# Designing a minibinder for competence protein TfoX

The target is competence protein TfoX from Pseudomonadota.

Target sequence: MDNEAIEEMFEAVSPISIRKMFGGKGIYRDGVIFALELRDEILLKADAETAPLFSAAGARQWTYEGKKGKPVLMPYWSVPDAALDDPDEMAKWARLACEAGFRTAKT

Starting binder sequence: MSRVEKLLELLEKAKNSKEAAEEFMRNFKKYYGKNKELYDEVRDNFNPESDLYNYAIGEIEDELEEFLEEEEQ

Computed backbone of the complex, before any changes:
Amino acid sequence: MDNEAIEEMFEAVSPISIRKMFGGKGIYRDGVIFALELRDEILLKADAETAPLFSAAGARQWTYEGKKGKPVLMPYWSVPDAALDDPDEMAKWARLACEAGFRTAKT
Amino acid sequence: MSRVEKLLELLEKAKNSKEAAEEFMRNFKKYYGKNKELYDEVRDNFNPESDLYNYAIGEIEDELEEFLEEEEQ
Repeated sequence: MDNEAIEEMFEAVSPISIRKMFGGKGIYRDGVIFALELRDEILLKADAETAPLFSAAGARQWTYEGKKGKPVLMPYWSVPDAALDDPDEMAKWARLACEAGFRTAKT
Repeated sequence: MSRVEKLLELLEKAKNSKEAAEEFMRNFKKYYGKNKELYDEVRDNFNPESDLYNYAIGEIEDELEEFLEEEEQ
């Protein structure tokens, strides 16, 4: 996904900055990461407060296989399908991701 | 010990030591700093305070292990 598409998706939390990362891109606001682009999929940051909301909306938690073959659960979730076609829903989830990012950075 | 093997040792220690992380970056810059694309990506993602730190370590380990295999051939 190109940077212009990412900036459009996250307009509600503009301004954002985008950095290369292994396998994709990190998406930041005010120096705090709140989302990722990995293999053309957007993943949104969550914490203990918001992860249940993502789960209830049918989102998938990012999991990758670590060096020892064990799964590693990351605090990043797929965009709920309803938000992909609804800018107001996308804005809601983007703000939740930013809030989770800022809460995590504060800790 | 080769430069790659030294880097892999430092990288493992960097999981739990900020001093080892700093030493890793000094050596990585020394050995691979002219590989701009690789160096920039490592520098930007090798952050002990990031929740992506261990993910980045794993990805860097994969790159370094590939380099080591190439040196042995």

All the structures and binding outcomes here are computed predictions, and none has been measured.

## 1. Asn47Asp

Q: Is Asn47Asp predicted to leave the target bound more firmly than the baseline does, the baseline being the best design so far?

A: No, about as firmly. Binder position 47 lies in a loop, where neither asparagine nor aspartate keeps in contact with the target. The added negative charge apparently has nothing to act on, and the starting design remains the baseline.

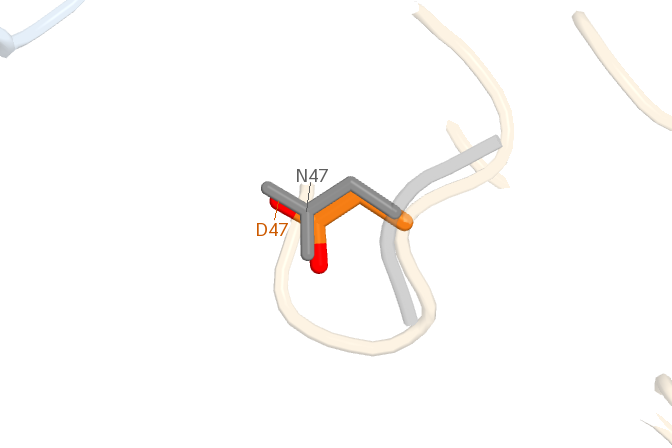
Asn47Asp is shown with the old side chain in gray and the new in orange, with no target residue near enough to appear in blue. In every panel, a dashed line is a polar contact in that particular model; the discussion ignores those that don't recur across predictions.

## 2. Glu63Ile

Q: Is predicted binding to the target worse or better with Glu63Ile?

A: Better. Glu63, in the binder's fourth helix, has no lasting contact with the target, whereas isoleucine rests against the target's Phe22. This aromatic loop residue is already flanked by side chains from the binder's third and fourth helices, and a nonpolar branch probably helps cover more of its ring. Ile63 joins the baseline.

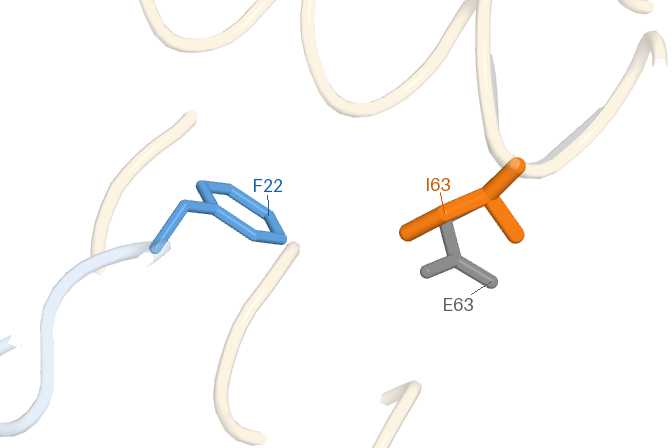
Glu63Ile is shown with the target's Phe22.

## 3. Tyr55Arg

Q: What does Tyr55Arg do to the binder's predicted affinity for the target?

A: It lowers it sharply. From the fourth helix, Tyr55 lies against the target's Met21, Phe22, Trp62 and Tyr64 and hydrogen-bonds to the Phe22 backbone. Arginine keeps only the contacts with Trp62 and Tyr64. The binder's Leu52 now reaches Met21, but its Glu41 and Val42 lose contacts around the target's Lys20 and Phe22. A flexible, charged chain seems a poor substitute for a broad ring in these largely aromatic surroundings, so Tyr55 stays.

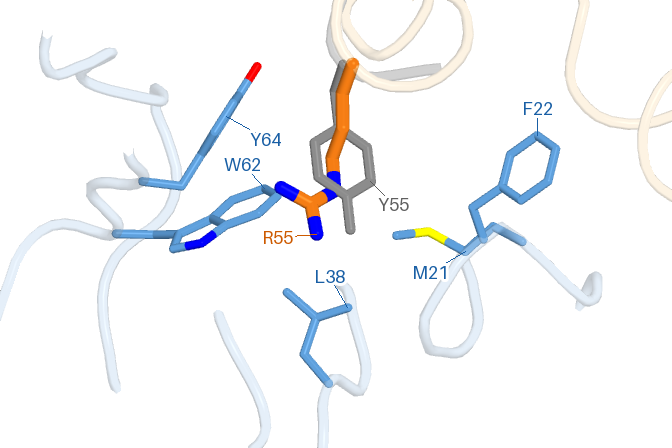
Tyr55Arg is shown among the target's Met21, Phe22, Leu38, Trp62 and Tyr64.

## 4. Ile60Tyr

Q: What is the predicted binding consequence of the Ile60Tyr variant?

A: Decline. Both side chains reach the target's Phe22 from the fourth helix, but the contacts around them shift. With tyrosine, the binder's Asn45 and Tyr55 lose touch with Phe22, while its Leu38 picks up Phe22 and its Glu41 picks up Met21. The larger ring may disturb a fit that suits compact isoleucine. The baseline keeps Ile60.

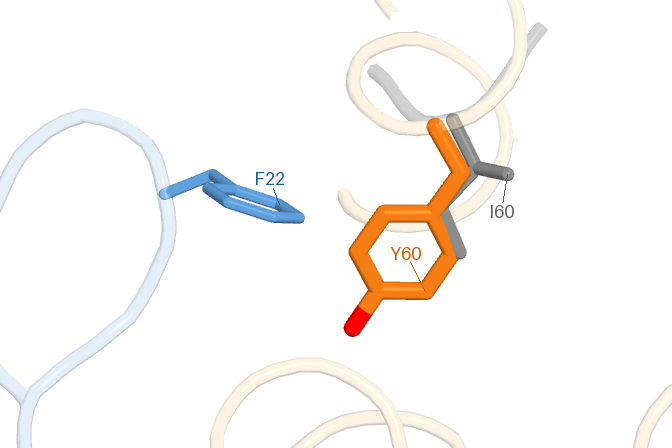
Ile60Tyr is shown beside the target's Phe22.

## 5. Ile60Ser

Q: Does Ile60Ser compromise predicted recognition of the target?

A: Yes, severely. Where isoleucine sits firmly against the target's Phe22, the small, polar serine only grazes it, probably leaving part of the ring poorly covered. Taken with the tyrosine variant, this suggests that the position needs nonpolar bulk of a particular size. The replacement is dropped.

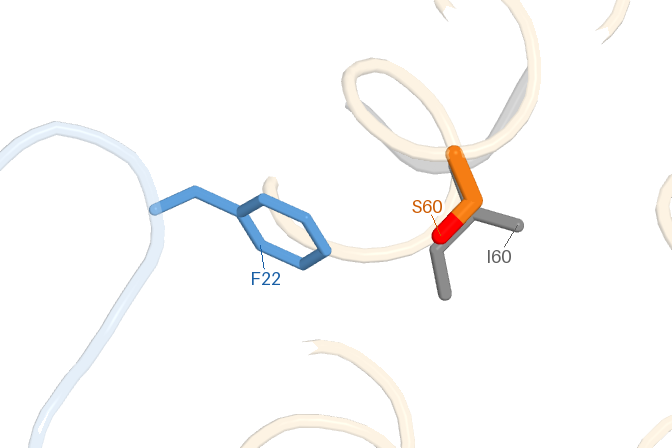
Ile60Ser is shown with the target's Phe22.

## 6. Asp51Leu

Q: I'm curious whether Asp51Leu gives a firmer modelled hold on the target than the baseline has.

A: No, a far weaker one. Asp51, in a binder loop, forms a salt bridge with the target's Lys45 and both touches and hydrogen-bonds to its Tyr76. Leucine is similar in size but has no charge and cannot accept a hydrogen bond through its side chain. It merely brushes the target's Lys45, Met74, Pro75 and Thr104. The binder's Tyr55 gains a backbone hydrogen bond to Tyr64 and loses Met21. The missing polar partnerships are the likely cost, and Asp51 is retained.

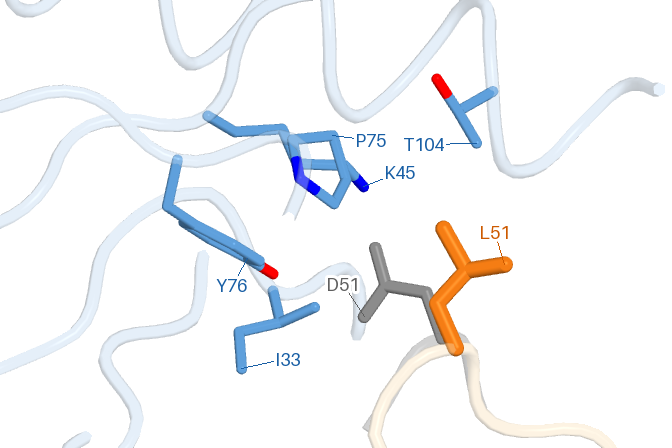
Asp51Leu is shown with the target's Ile33, Lys45, Pro75, Tyr76 and Thr104.

## 7. Glu59Asp

Q: With Glu59Asp, is binding expected to be worse or better?

A: Much worse. This fourth-helix position still touches the target's Phe22, but the binder's Glu41 loses its contact with Lys20 and its hydrogen bond to the Phe22 backbone. Contact with the target's Met21 also passes from Tyr55 to Leu52. Aspartate is one methylene shorter, so it may offer the ring less hydrocarbon and bring its charge closer. It is also generally less comfortable in a helix. The baseline is unchanged.

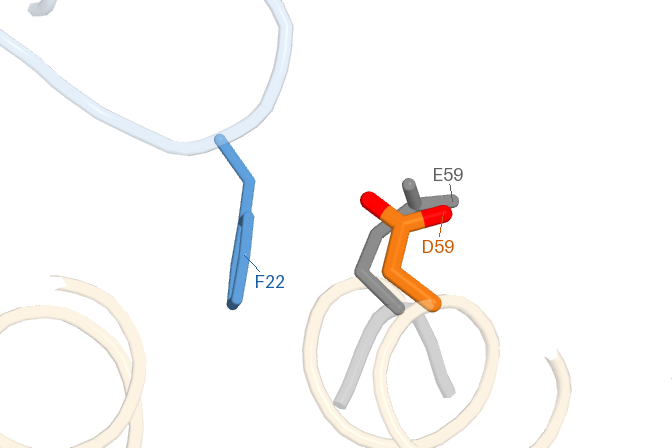
Glu59Asp is shown next to the target's Phe22.

## 8. Ile63Arg

Q: How does Ile63Arg affect the computed affinity?

A: It lowers it. Arginine makes only glancing contact with the target's Phe22, and the binder's Tyr55 slips away from Met21. Neither glutamate nor arginine settles against the ring from position 63, which suggests that isoleucine's advantage comes from its nonpolar surface and that reversing the original charge cannot supply it. Ile63 stays.

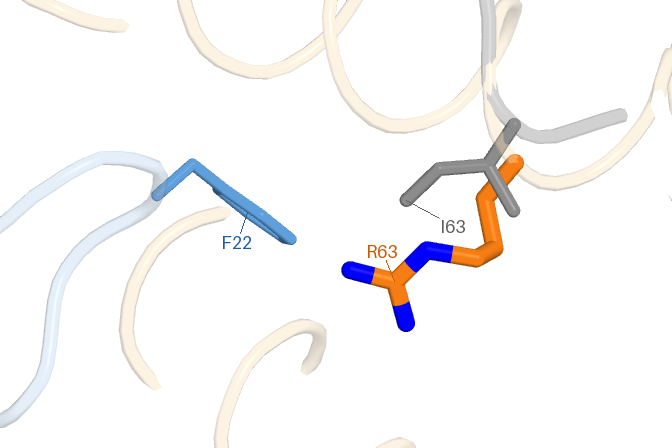
Ile63Arg is shown with the target's Phe22.

## 9. Ala56Val + Glu59Lys

Q: What verdict describes the predicted effect of Ala56Val + Glu59Lys on binding?

A: Improvement. Both positions lie in the fourth helix and touch the target's Phe22 before and after the change, although the binder's Tyr55 stops resting against that residue. Valine adds nonpolar bulk, and lysine has a long hydrocarbon stem that could lie along the ring while holding its charge away. Either might help, but their contributions cannot be separated. Both enter the baseline.

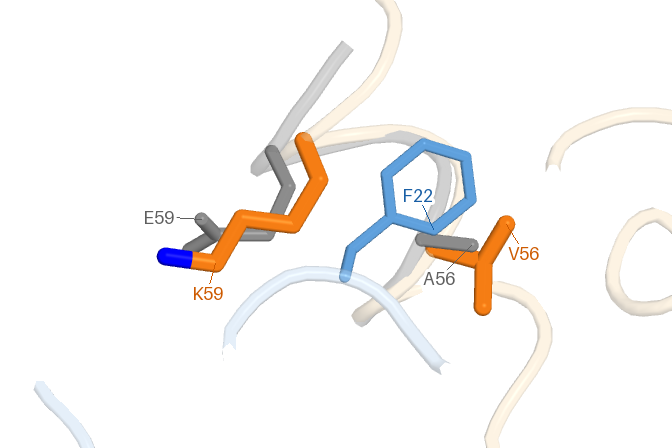
Ala56Val + Glu59Lys is shown around the target's Phe22.

## 10. Val56Pro

Q: Is Val56Pro predicted to compromise recognition of the target?

A: Yes, greatly. Valine leans on the target's Phe22, but with proline no bound arrangement can be modelled reliably, so the new contacts are unknown. Proline lacks the backbone hydrogen that alanine and valine contribute to a helix, and it may distort the fourth helix just where it meets the target. Val56 is kept.

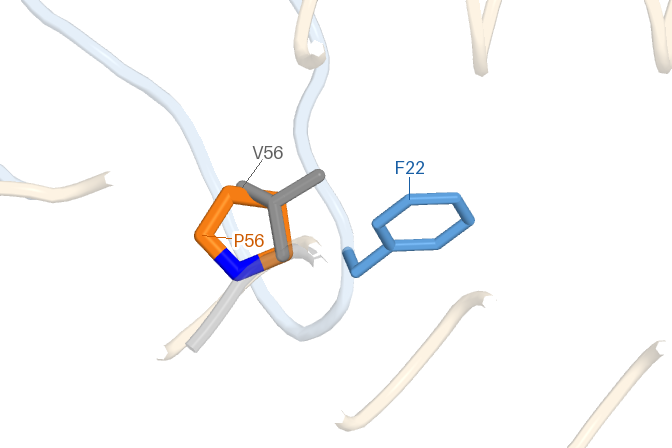
Val56Pro is shown with the target's Phe22.

## 11. Ile60Thr

Q: Would Ile60Thr be expected to hold the target more firmly than the baseline does?

A: No, less firmly. Threonine is branched like isoleucine but smaller and partly polar, and it hardly reaches the target's Phe22. The binder's Asn45 loses its contact with Phe22 too. As with serine, too little nonpolar surface is the probable cause, and branching alone does not appear to be enough. Ile60 remains.

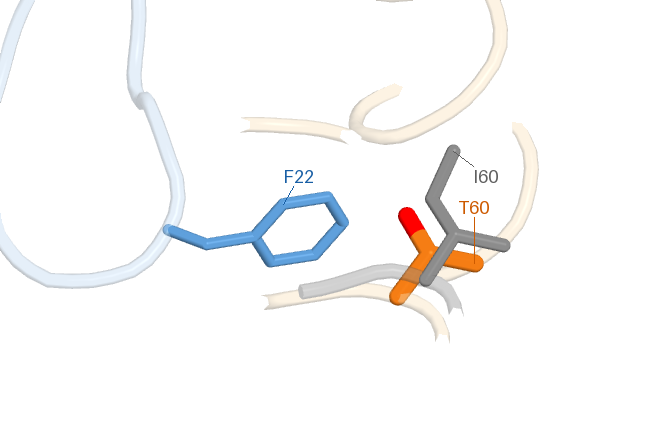
Ile60Thr is shown beside the target's Phe22.

## 12. Glu41Asp

Q: Does modelled binding get worse or better with Glu41Asp?

A: Far worse. From the third helix, Glu41 lies against the target's Lys20 and Phe22 and hydrogen-bonds to the Phe22 backbone. Aspartate still touches Phe22 and forms a salt bridge with Lys20, but loses that hydrogen bond, presumably for lack of reach. Elsewhere, the binder's Tyr55 loses its own bond to the Phe22 backbone, Asp51 leaves Pro75 and Leu52 leaves Tyr76, while Glu65 pairs with the target's Lys67. The new salt bridges do not seem to make up for the disturbed fit, and Glu41 stays.

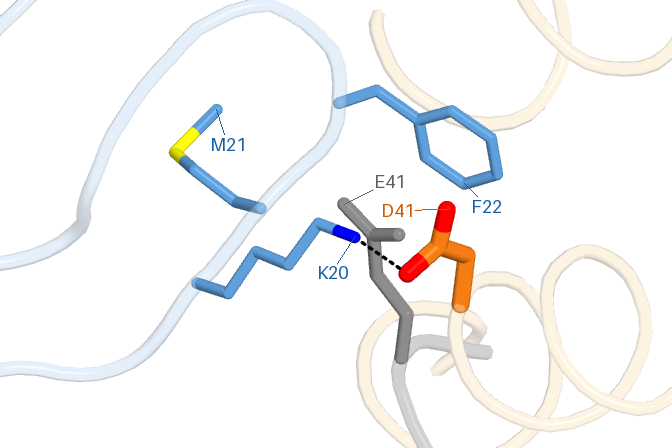
Glu41Asp is shown with the target's Lys20, Met21 and Phe22.

## 13. Val42Ala

Q: What does Val42Ala do to the predicted affinity?

A: Nothing meaningful; it holds steady. Alanine touches the target's Phe22 from the third helix, as valine does. The binder's Asn45 loses contact with Phe22 and its Tyr55 loses the hydrogen bond to the Phe22 backbone, so neither interaction appears essential. This side of the ring tolerates a smaller residue, but with nothing gained, the baseline keeps Val42.

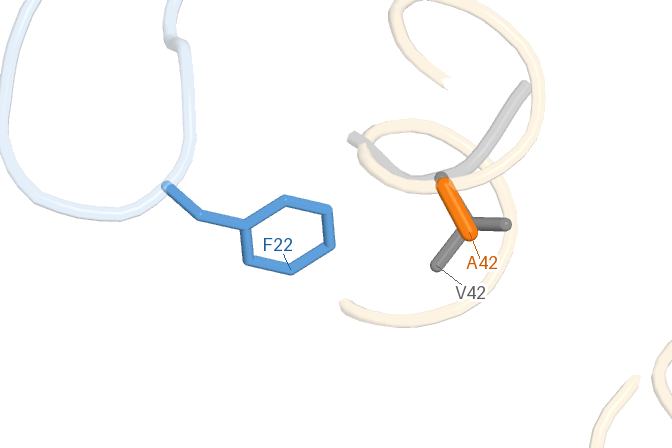
Val42Ala is shown next to the target's Phe22.

## 14. Leu52Phe

Q: Briefly, what is the computed binding consequence of the Leu52Phe variant?

A: A steep decline. Leu52, in the fourth helix, nestles against the target's Leu36, Trp62 and Tyr76. Phenylalanine keeps Leu36 and Tyr76 and reaches Met21, Phe22, Ile33 and Met74, but gives up Trp62. The binder's Tyr55 gains a backbone hydrogen bond to Tyr64, while Asn45 parts from Phe22. Touching more residues need not mean fitting better, and the rigid ring may be too bulky for this space. Leu52 is retained.

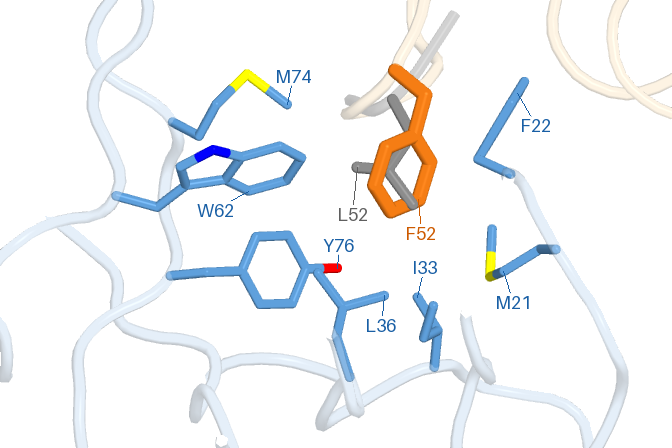
Leu52Phe is shown among the target's Met21, Phe22, Ile33, Leu36, Trp62, Met74 and Tyr76.

## 15. Glu41Arg + Asp44Ser

Q: Does Glu41Arg + Asp44Ser compromise recognition of the target in the predictions?

A: Yes, markedly. Both replacements are in the third helix. Arginine still touches the target's Phe22 but loses glutamate's backbone hydrogen bond and its contact with Lys20. Asp44 only skims the target's Arg19 and Tyr28, and serine keeps no regular contact. The binder's Asp51 again leaves Pro75 and Leu52 leaves Tyr76, while Glu65 pairs with Lys67. Removing acids and adding a positive charge near the target's Arg19 and Lys20 may be unfavorable, though neither replacement can be blamed alone. Both are discarded.

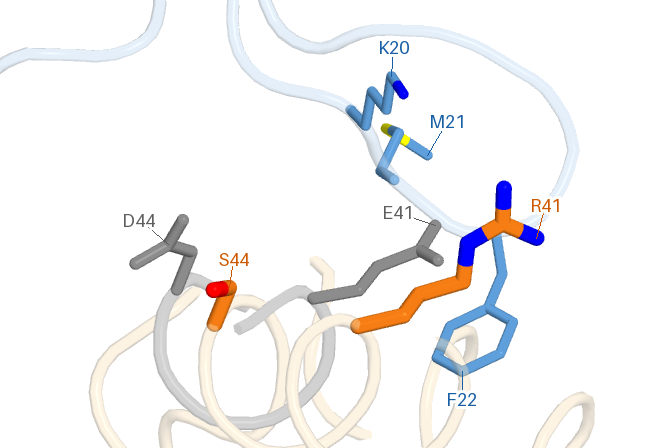
Glu41Arg + Asp44Ser is shown with the target's Lys20, Met21 and Phe22.

## 16. Asn54Phe

Q: I wonder whether Asn54Phe leaves the target more firmly bound in the model than the baseline does.

A: No, about as firmly. Asparagine and phenylalanine alike make only marginal contact with the target's Tyr64 from this fourth-helix position, so the ring probably finds little to cover. The binder's Glu65 gains a salt bridge with the target's Lys67, while its Glu37 loses one with Lys20. Asn54 stays in the baseline.

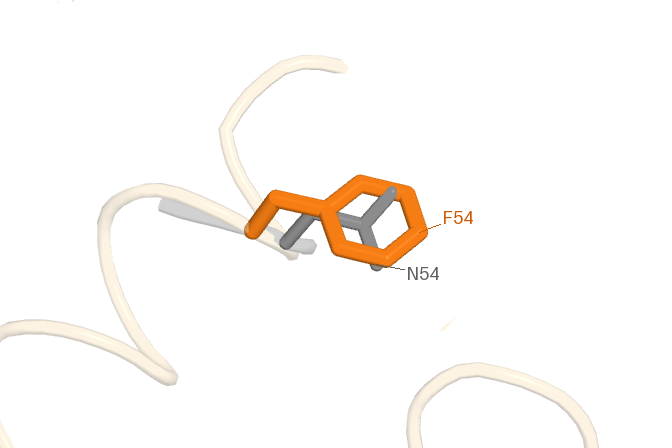
Asn54Phe is shown with no target residue close enough to draw.

## 17. Tyr55Ser

Q: Is binding predicted to be worse or better with Tyr55Ser?

A: Much worse, and the modelled complex is too uncertain to show what serine touches. In the baseline, Tyr55 lies against the target's Met21, Trp62 and Tyr64 and hydrogen-bonds to the Phe22 backbone. Serine keeps a hydroxyl but has neither the ring's surface nor its reach. Together with the arginine variant, this points to the importance of the aromatic ring. Tyr55 is kept.

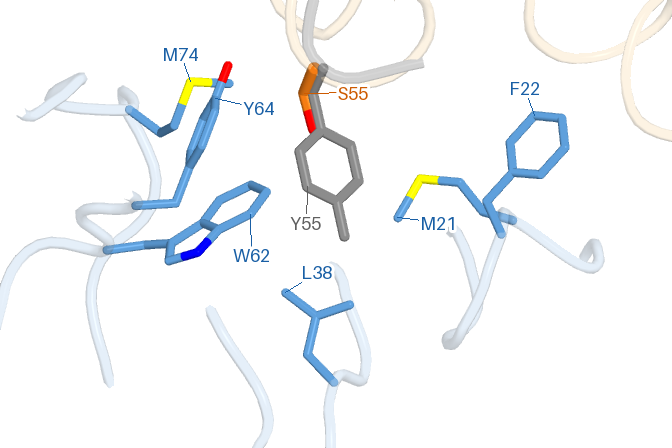
Tyr55Ser is shown with the target's Met21, Phe22, Leu38, Trp62, Tyr64 and Met74.

## 18. Glu22Arg

Q: What does Glu22Arg do to the binder's expected affinity for the target?

A: It raises it. The binder's position 22 is in its second helix, and neither side chain there stays in contact with the target. Elsewhere, the binder's Glu41 gains a hydrogen bond to the target's Met21 backbone, Glu65 pairs with Lys67, and Tyr55 loses its hydrogen bond to the Phe22 backbone. These contacts do not clearly explain the gain, which may be indirect. Arg22 joins the baseline.

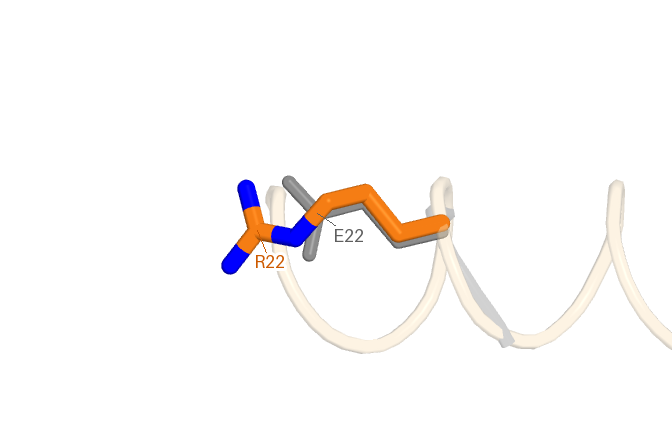
Glu22Arg is shown with no target residue within drawing range.

## The final design

The best design overall carries Glu22Arg + Ala56Val + Glu59Lys + Glu63Ile. It is predicted to bind far better than the starting design, and its interface is modelled with confidence.

Final binder sequence: MSRVEKLLELLEKAKNSKEAAREFMRNFKKYYGKNKELYDEVRDNFNPESDLYNYVIGKIEDILEEFLEEEEQ

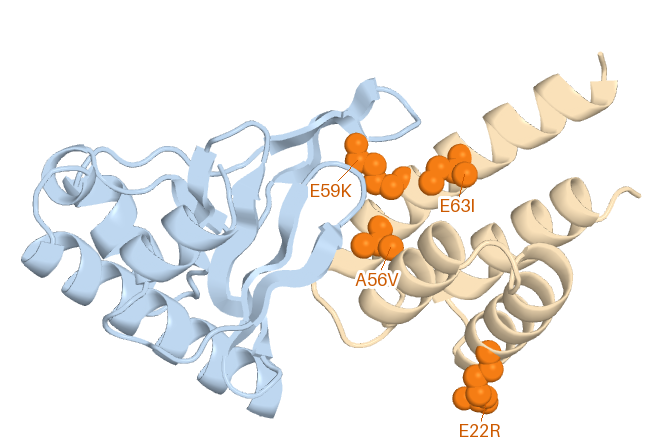
The final complex is shown with the target in pale blue, the binder in pale orange and the side chains that differ from the start as orange spheres.

## What TfoX wants from a binder

Above all, the predictions favor a close-fitting cradle for the target's Phe22, formed by the binder's Glu41, Val42, Asn45, Val56, Lys59, Ile60 and Ile63. Isoleucine is preferred at 60 and 63, valine at 56 is favored together with lysine at 59, and position 42 accepts valine or alanine. Beside this cradle, the predictions favor Tyr55 against the target's Trp62 and Tyr64, and Leu52 against its Leu36, Trp62 and Tyr76.

The favored polar anchors are the binder's Glu41, which reaches the backbone of the target's Met21 and Phe22, and Asp51, which engages Lys45 and Tyr76. Asn45 also bonds to the target's Lys20 backbone. The binder's Glu61, Asp62 and Glu65 meet the target's Lys67, although the Glu65 salt bridge also appears in variants that bring no gain. Away from the interface, arginine is favored at binder position 22 for reasons that remain unclear.

The predictions weigh against shortening 41 or 59 to aspartate, trading the acid at 51 for leucine, putting a ring at 52 or 60, or removing the ring at 55. They also disfavor proline at 56, small polar residues at 60 and charged residues at 63. On this surface, a well-fitted side chain appears to count for more than extra bulk or an extra salt bridge.